# Shaping a nanobody against an S24 family peptidase

The target is an S24 family peptidase from Intrasporangiaceae.

Target sequence: MIVPALVRVRGRSMLPTYREGDVLLVLRGLAPRPGRAHVVDLPPDAHGRPRPLAVKRVTGPDPDDPTRWWLDTDNPGEGVTSFDVGSVPRSAVRAVVLGLVRRPLG

Starting nanobody, numbered sequentially along the chain: QVQLVESGGGLVQPGRSLRLSCAASGYSIKHYSMAWYRQAPGKQRELVASITSIGNTNYADSVKGRFTISRDNGKNTVYLQMNSLKPEDTAVYYCNVGHRSYWGQGTQVTVSS

Predicted structure:
């Protein structure tokens, strides 16, 4: 079942592609689409605390485990990537980003 | 089988330049972040530079303004241009696909009078 939704970008990890406060149109229920941004569920932090849902780029399957997906950010040095936490299962890839709906002016 | 092969290292005088190459085979690099690390004797391996799949870069403070990472997805290759080399840059340099299992054999860079 494919379900459209709107999400708001938080943080700076997807600059310059998406900015803090951008509203994105996303589709839930699709298979991961390599090369596109996605809404993803990240592993817990080093202290075991859950992380909020995030917008990351799904770059492709993990070369060591093709059932898992590799995550990156568009703003290097900002935010959590698979360099930090490894690849994620398909269930953690919650939605495909279709594009920007609205960008706040300030 | 994923392989990463580094080349371009050597012995150079301080202030000179080197260009390292990392050729990948067994997969396409175009969708992955790539990185250069270095390791001097008796030290831990440290990140030098990284480049995202869309071309955005990050550098260790010790190399900012001197080193440039780049990628050529058509050649399945990542480069590190190292300018104004210092003795402190002496190390074995490794490229990495951002996955803990895939390291090359490294290329030695020695900066000495």
């Amino acid at each position: 079942m494919i379900v459209p939704a709107l999400v708001r970008v938080r943080g700076r990890s997807m600059l310059p592609t998406y900015r803090e406060g951008d509203v994105l149109l996303v589709l839930r229920g699709l298979a991961p689409r390599p090369g596109r941004a996605h809404v993803v569920d990240l592993p817990p932090d080093a202290h075991g605390r859950p992380r909020p849902l995030a917008v990351k780029r799904v770059t492709g399957p993990d070369p060591d485990d093709p059932t898992r997906w590799w995550l990156d950010t568009d703003n290097p040095g900002e935010g959590v990537t698979s360099f930090d936490v490894g690849s994620v299962p398909r269930s953690a890839v919650r939605a495909v980003v279709l594009g920007l709906v609205r960008r706040p002016l300030g | 089988q994923v392989q990463l092969v580094e080349s371009g290292g050597g012995l150079v005088q301080p202030g000179r330049s080197l260009r390292l190459s990392c050729a990948a085979s067994g997969y396409s690099i175009k969708h992955y972040s790539m990185a250069w690390y270095r390791q001097a004797p008796g030290k831990q391996r440290e990140l030098v530079a990284s480049i995202t799949s869309i071309g955005n870069t990050n550098y260790a403070d010790s190399v900012k303004g001197r080193f440039t990472i780049s990628r050529d997805n058509g050649k399945n290759t990542v480069y590190l241009q190292m300018n104004s080399l210092k003795p402190e840059d002496t190390a074995v340099y490794y490229c990495n696909v951002g996955h803990r299992s895939y390291w090359g054999q490294g290329t030695q860079v020695t900066v000495s009078s």

Every structure and every effect on binding described here is a computational prediction, not a measurement.

## CDR1 and CDR2

Upon His31→Phe in the binder's CDR1, the complex is predicted to form as readily as before. Neither the starting design nor this mutant settles into a reliable position on the target, so there are no contacts to interpret. The start remains the working design.

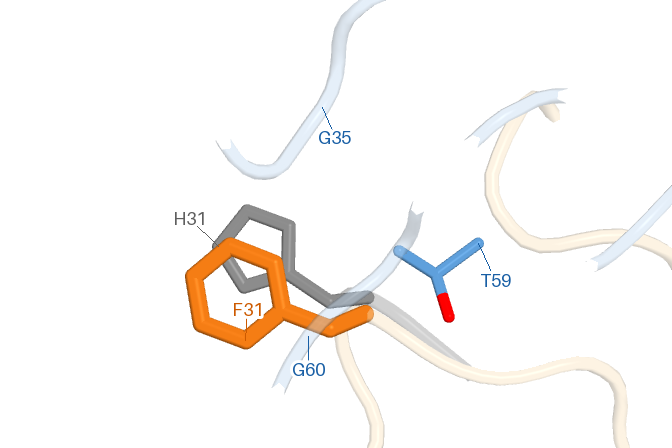
His31→Phe near target Gly35, Thr59 and Gly60, with the old side chain in gray, the new one in orange and target residues in blue. In every panel, a dashed line is a polar contact in that particular model; the description keeps to bonds found in a majority of the models.

Asn58→Asp, in CDR2, also leaves the predicted interaction unchanged. The aspartate rests against target Pro76, but a proline ring offers no partner for a negative charge. The replacement is dropped.

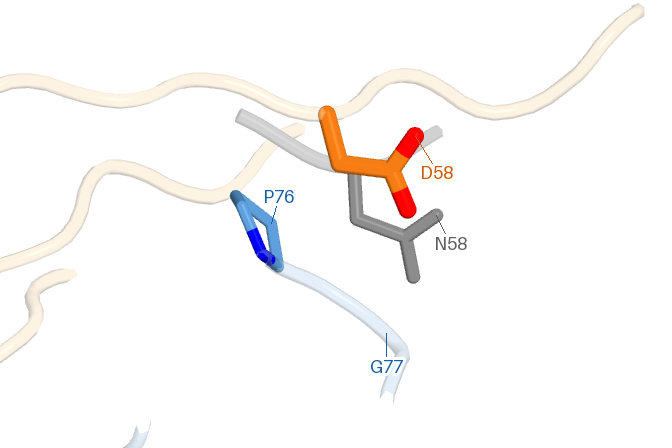
Asn58→Asp beside target Pro76 and Gly77.

The CDR2 mutant Asn56→Ser is predicted to outperform the working design. Where the start had no dependable pose, Ser56 hydrogen-bonds to the backbone of target Asp74 and lies against Pro76. A short hydroxyl side chain may fit this loop more easily than a longer amide. Ser56 is carried forward.

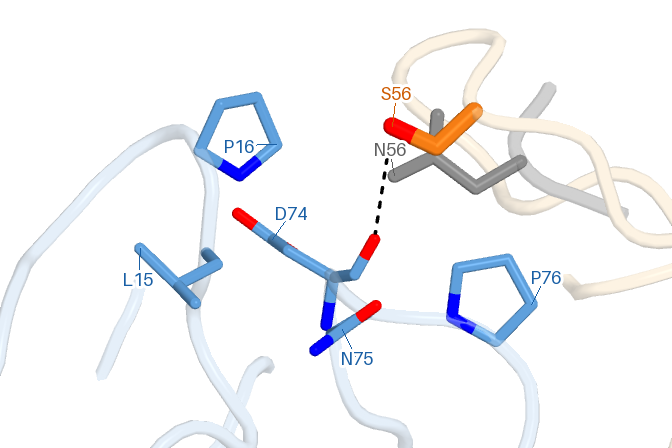
Asn56→Ser with target Pro16, Asp74, Asn75 and Pro76.

## CDR3 and the flanking loops

With Arg100→Pro in CDR3, the modelled complex forms more readily. The arginine only grazes target Trp70, Ser82, Phe83 and Gly86, whereas proline packs against Trp70 and Phe83. Its compact ring suits aromatic faces and may also stiffen the loop. Pro100 joins the working design.

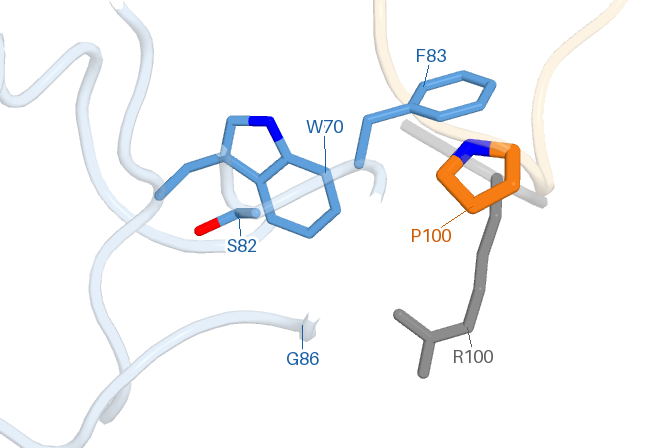
Arg100→Pro next to target Trp70 and Phe83.

Tyr32→Pro/Thr52→Ile weakens the predicted interaction. In CDR1, Tyr32 lies against target Thr59 and Trp70 and hydrogen-bonds to the Pro61 backbone, while proline merely brushes Thr59. In CDR2, isoleucine keeps the threonine's contact with target Asp74 but loses Pro76.

The binder also shifts. Its Val2 and Tyr27 reach target Pro63 and Pro61, respectively, but Ser33 loses a backbone hydrogen bond to target Asp72, Ile54 leaves target Pro16, and Ser56 leaves target Pro76. Either replacement could be responsible, and neither is kept.

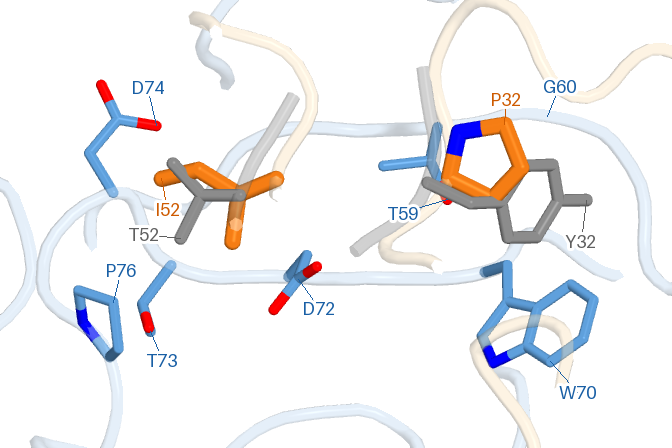
Tyr32→Pro/Thr52→Ile with target Thr59, Trp70, Asp74 and Pro76.

His31→Phe/Met34→Leu/His99→Leu surpasses the working design in predicted binding. Phe31 covers target Pro34, Gly35 and Thr59, as the histidine did, and binder residue 34 makes no lasting contact in either form. In CDR3, Leu99 keeps the packing against target Pro63 and Trp70 but gives up the histidine's hydrogen bond to Asp62. The binder's Tyr102 also slips off target Pro63.

No contact is gained, though more hydrophobic side chains may suit these largely nonpolar patches. Phe31 alone changed nothing in the poorly placed starting design, which does not settle its role here. All three replacements are kept, with the credit undivided.

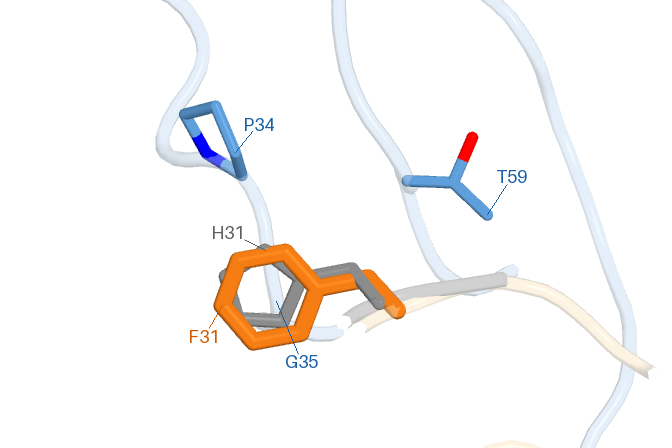
His31→Phe against target Pro34, Gly35 and Thr59.

Upon Tyr27→Ile/Pro100→Glu, the complex is expected to form far less readily. The binder's Tyr27 had rested on target Pro63, and Pro100 on target Trp70 and Phe83, but the mutant has no reliable pose. A carboxylate is plausibly a poor partner for two aromatic rings, although losing the tyrosine may matter too. The working design stands.

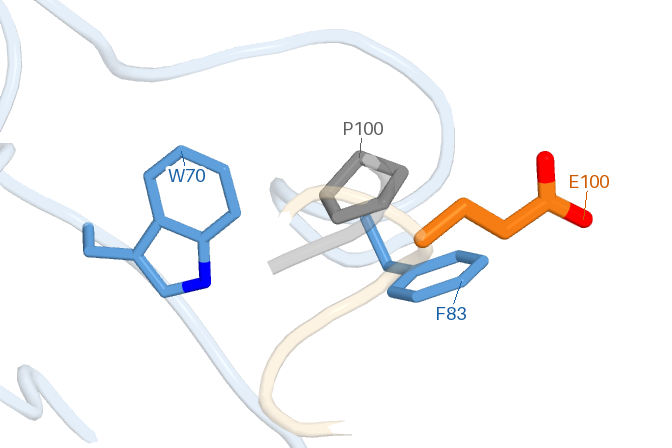
Pro100→Glu near target Trp70 and Phe83, with the mutant overlaid on the earlier design's pose.

## The CDRs along the target's Thr59 to Phe83 stretch

Tyr32→Ala leaves the predicted interaction about where it was. The tyrosine's packing against target Thr59 and Trp70 gives way to faint contact with Thr59 and Asp72, and the binder's Gly98 loses its backbone hydrogen bond to target Trp70. In exchange, binder Val2 and Tyr102 meet target Pro63, and the Phe31 backbone bonds to target Thr59. These changes appear to cancel, and the working design retains Tyr32.

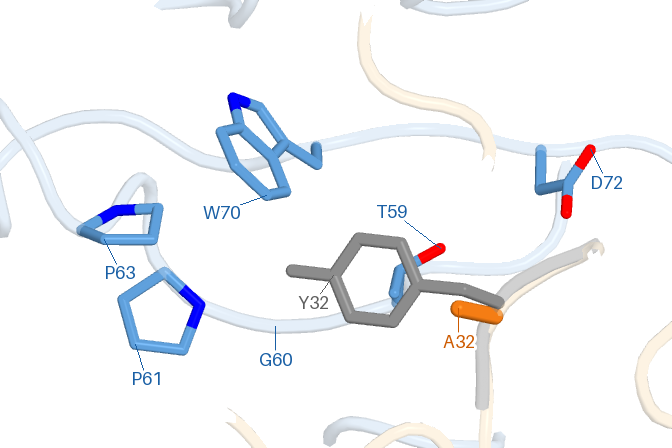
Tyr32→Ala with target Thr59, Trp70 and Asp72.

The CDR2 mutant Thr52→Gly/Ser53→Phe is predicted to fall far short of the working design. Thr52 hydrogen-bonds to the backbone of target Asp74 and packs against Asp74 and Pro76, while glycine retains only a light touch on Pro76. Phe53 presses on target Arg57, which the serine hardly reached. That added contact does not rescue the pair, perhaps because the threonine anchors the loop. Both are discarded.

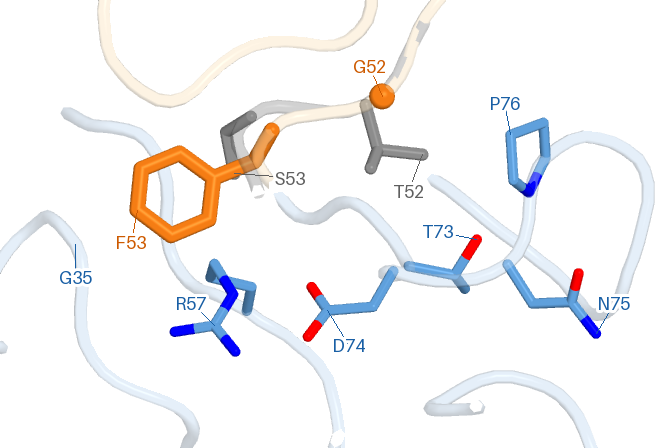
Thr52→Gly/Ser53→Phe with target Arg57, Asp74 and Pro76.

With Ser33→Lys/Pro100→Arg, the modelled complex forms much less readily, and its pose becomes uncertain. The binder's Ser33 had held target Asp72 through both backbone and side-chain hydrogen bonds. Lysine complements that charge but may be too long for so close a fit. Arginine also undoes the earlier favorable proline at target Trp70 and Phe83, so the loss cannot be assigned to lysine alone. Neither is adopted.

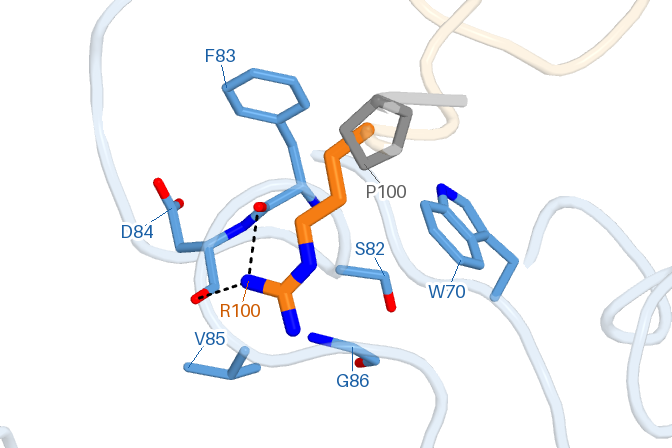
Pro100→Arg beside target Trp70, Ser82 and Phe83.

Tyr32→Met/Leu99→Arg/Pro100→Val greatly weakens the predicted interaction, again leaving no dependable pose. All three original binder residues lean on target Trp70, with additional contacts to Thr59, Pro63 and Phe83, respectively. Changing them together, and introducing a charge, probably disrupts the nonpolar cover around the tryptophan. The mutant is set aside.

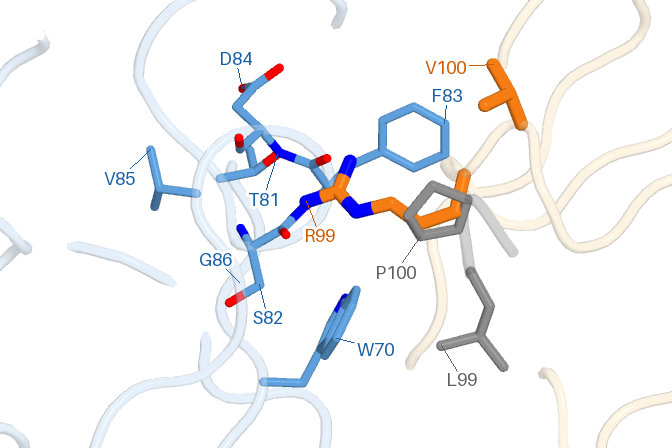
Leu99→Arg/Pro100→Val near target Trp70 and Phe83, with the mutant overlaid on the earlier design's pose.

The CDR1 mutant Ser33→Leu trails the working design by a wide margin in predicted binding. Leucine preserves the backbone hydrogen bond to target Asp72 and adds packing against Pro76, but it cannot make the serine's side-chain bond to Asp72. The binder's Thr52 also loses its bond to the target Asp74 backbone. This single replacement suggests that a small polar group is worth more here than added hydrophobic bulk. Ser33 stays.

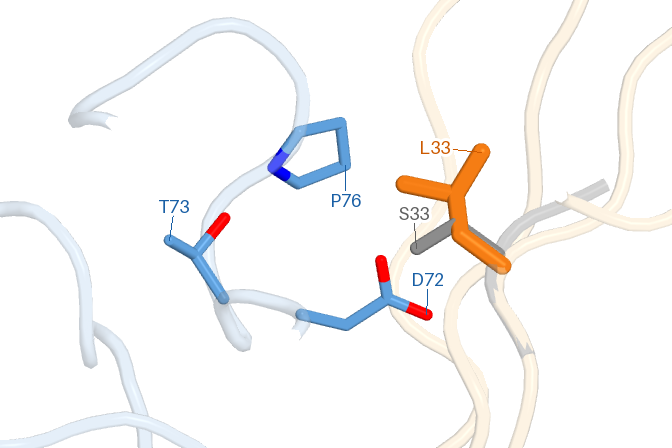
Ser33→Leu with target Asp72, Thr73 and Pro76.

## Positions across the three CDRs

Upon Asn58→Ala/Ser101→Asn, the complex is predicted to form more readily. Ala58 rests on target Pro76 just as asparagine did, and CDR3 residue 101 has no persistent target contact before or after. A methyl group is a reasonable partner for proline, but the contacts neither explain the gain nor show which replacement supplies it. Both enter the working design.

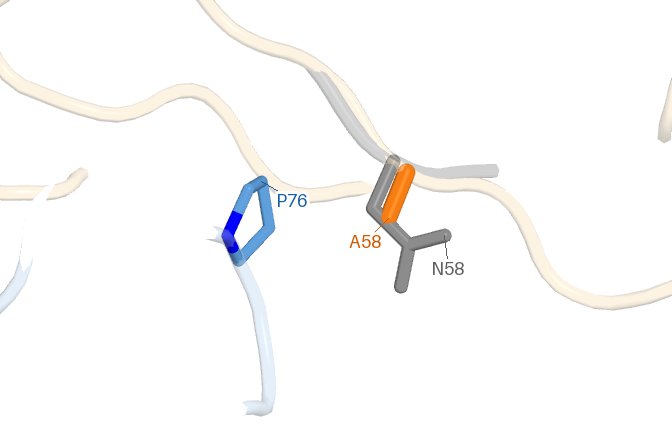
Asn58→Ala against target Pro76.

Ser33→Ala/Thr52→His/Gly98→Ile sharply weakens the predicted interaction, and the mutant cannot be placed reliably. Each original binder residue makes a hydrogen bond: Ser33 to target Asp72, Thr52 to the target Asp74 backbone, and Gly98, through its own backbone, to target Trp70. Two hydroxyls disappear, and a branched side chain may crowd the glycine's site. Their separate costs are unknown, and none is kept.

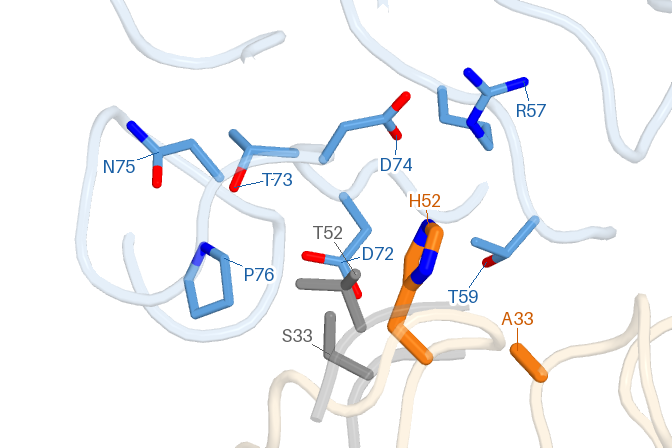
Ser33→Ala/Thr52→His with target Asp72, Asp74 and Pro76.

Tyr32→Ala, now made alongside Ala58 and Asn101, is predicted to outperform the working design. Here the tyrosine hydrogen-bonds to target Thr59 and packs against Thr59 and Trp70, while alanine only skims Thr59 and Asp72. The binder's Asn96 also loses contact with target Phe83. These losses do not explain the improvement. Since the same replacement was neutral earlier, its value seems to depend on the surrounding sequence. Ala32 is carried forward.

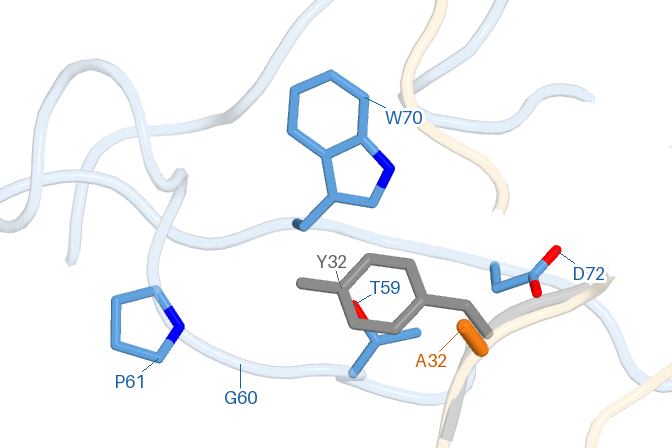
Tyr32→Ala near target Thr59, Trp70 and Asp72.

With Thr52→Pro, the modelled complex forms far less readily. Proline still touches target Pro76 but loses both the packing and the hydrogen bond at Asp74. Further along CDR2, Ile54 comes away from target Pro16 and Asp74, and Ser56 from target Pro76. Removing the hydroxyl and constraining the backbone probably unseat the loop. Thr52 is retained.

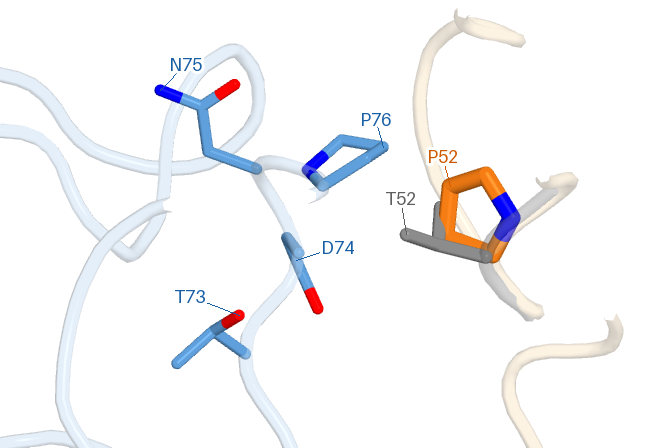
Thr52→Pro with target Asp74, Asn75 and Pro76.

## The interface as a whole

The best design carries His31→Phe/Tyr32→Ala/Met34→Leu/Asn56→Ser/Asn58→Ala/His99→Leu/Arg100→Pro/Ser101→Asn. It has a well-defined modelled interface and is predicted to bind far better than the start.

Its sequence: QVQLVESGGGLVQPGRSLRLSCAASGYSIKFASLAWYRQAPGKQRELVASITSIGSTAYADSVKGRFTISRDNGKNTVYLQMNSLKPEDTAVYYCNVGLPNYWGQGTQVTVSS

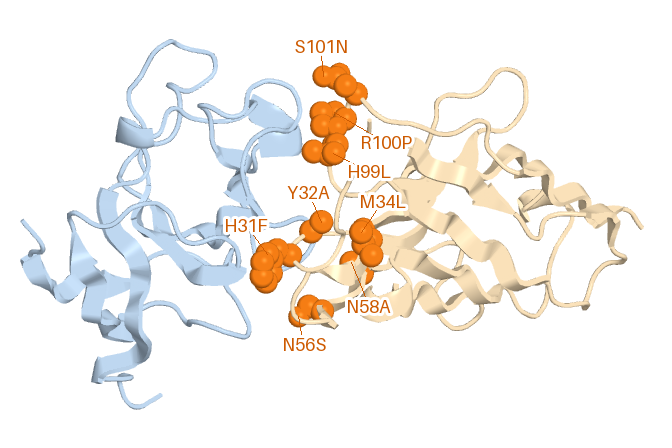
The whole final complex, with the target in pale blue, the binder in pale orange and side chains that differ from the start as orange spheres.

At the target's Asp72 to Pro76 segment, the predictions favor small hydrogen-bonding side chains. Binder Ser33 holds Asp72, and binder Thr52 holds the Asp74 backbone; every mutant that replaces either fares worse. Around them, the binder's small Ser56 and Ala58 rest on target Pro76, and its nonpolar Ile54 covers target Pro16 and Asp74.

At target Pro63, Trp70 and Phe83, the predictions favor nonpolar packing from binder Leu99 and Pro100. Next to these, binder Gly98 bonds to target Trp70 through its backbone, and binder Tyr102 bonds to and packs against target Asp64. In CDR1, Phe31 covers target Pro34, Gly35 and Thr59, while position 32 needs no large ring and can do better with alanine.

The predictions argue most directly against leucine at binder position 33, proline at 52 and arginine at 100. Other charges at 99 or 100 and bulk at 98 also look unfavorable, though they appear only alongside other replacements. Above all, the predictions favor preserving the hydrogen bonds to target Asp72 and Asp74 over trading them for extra packing.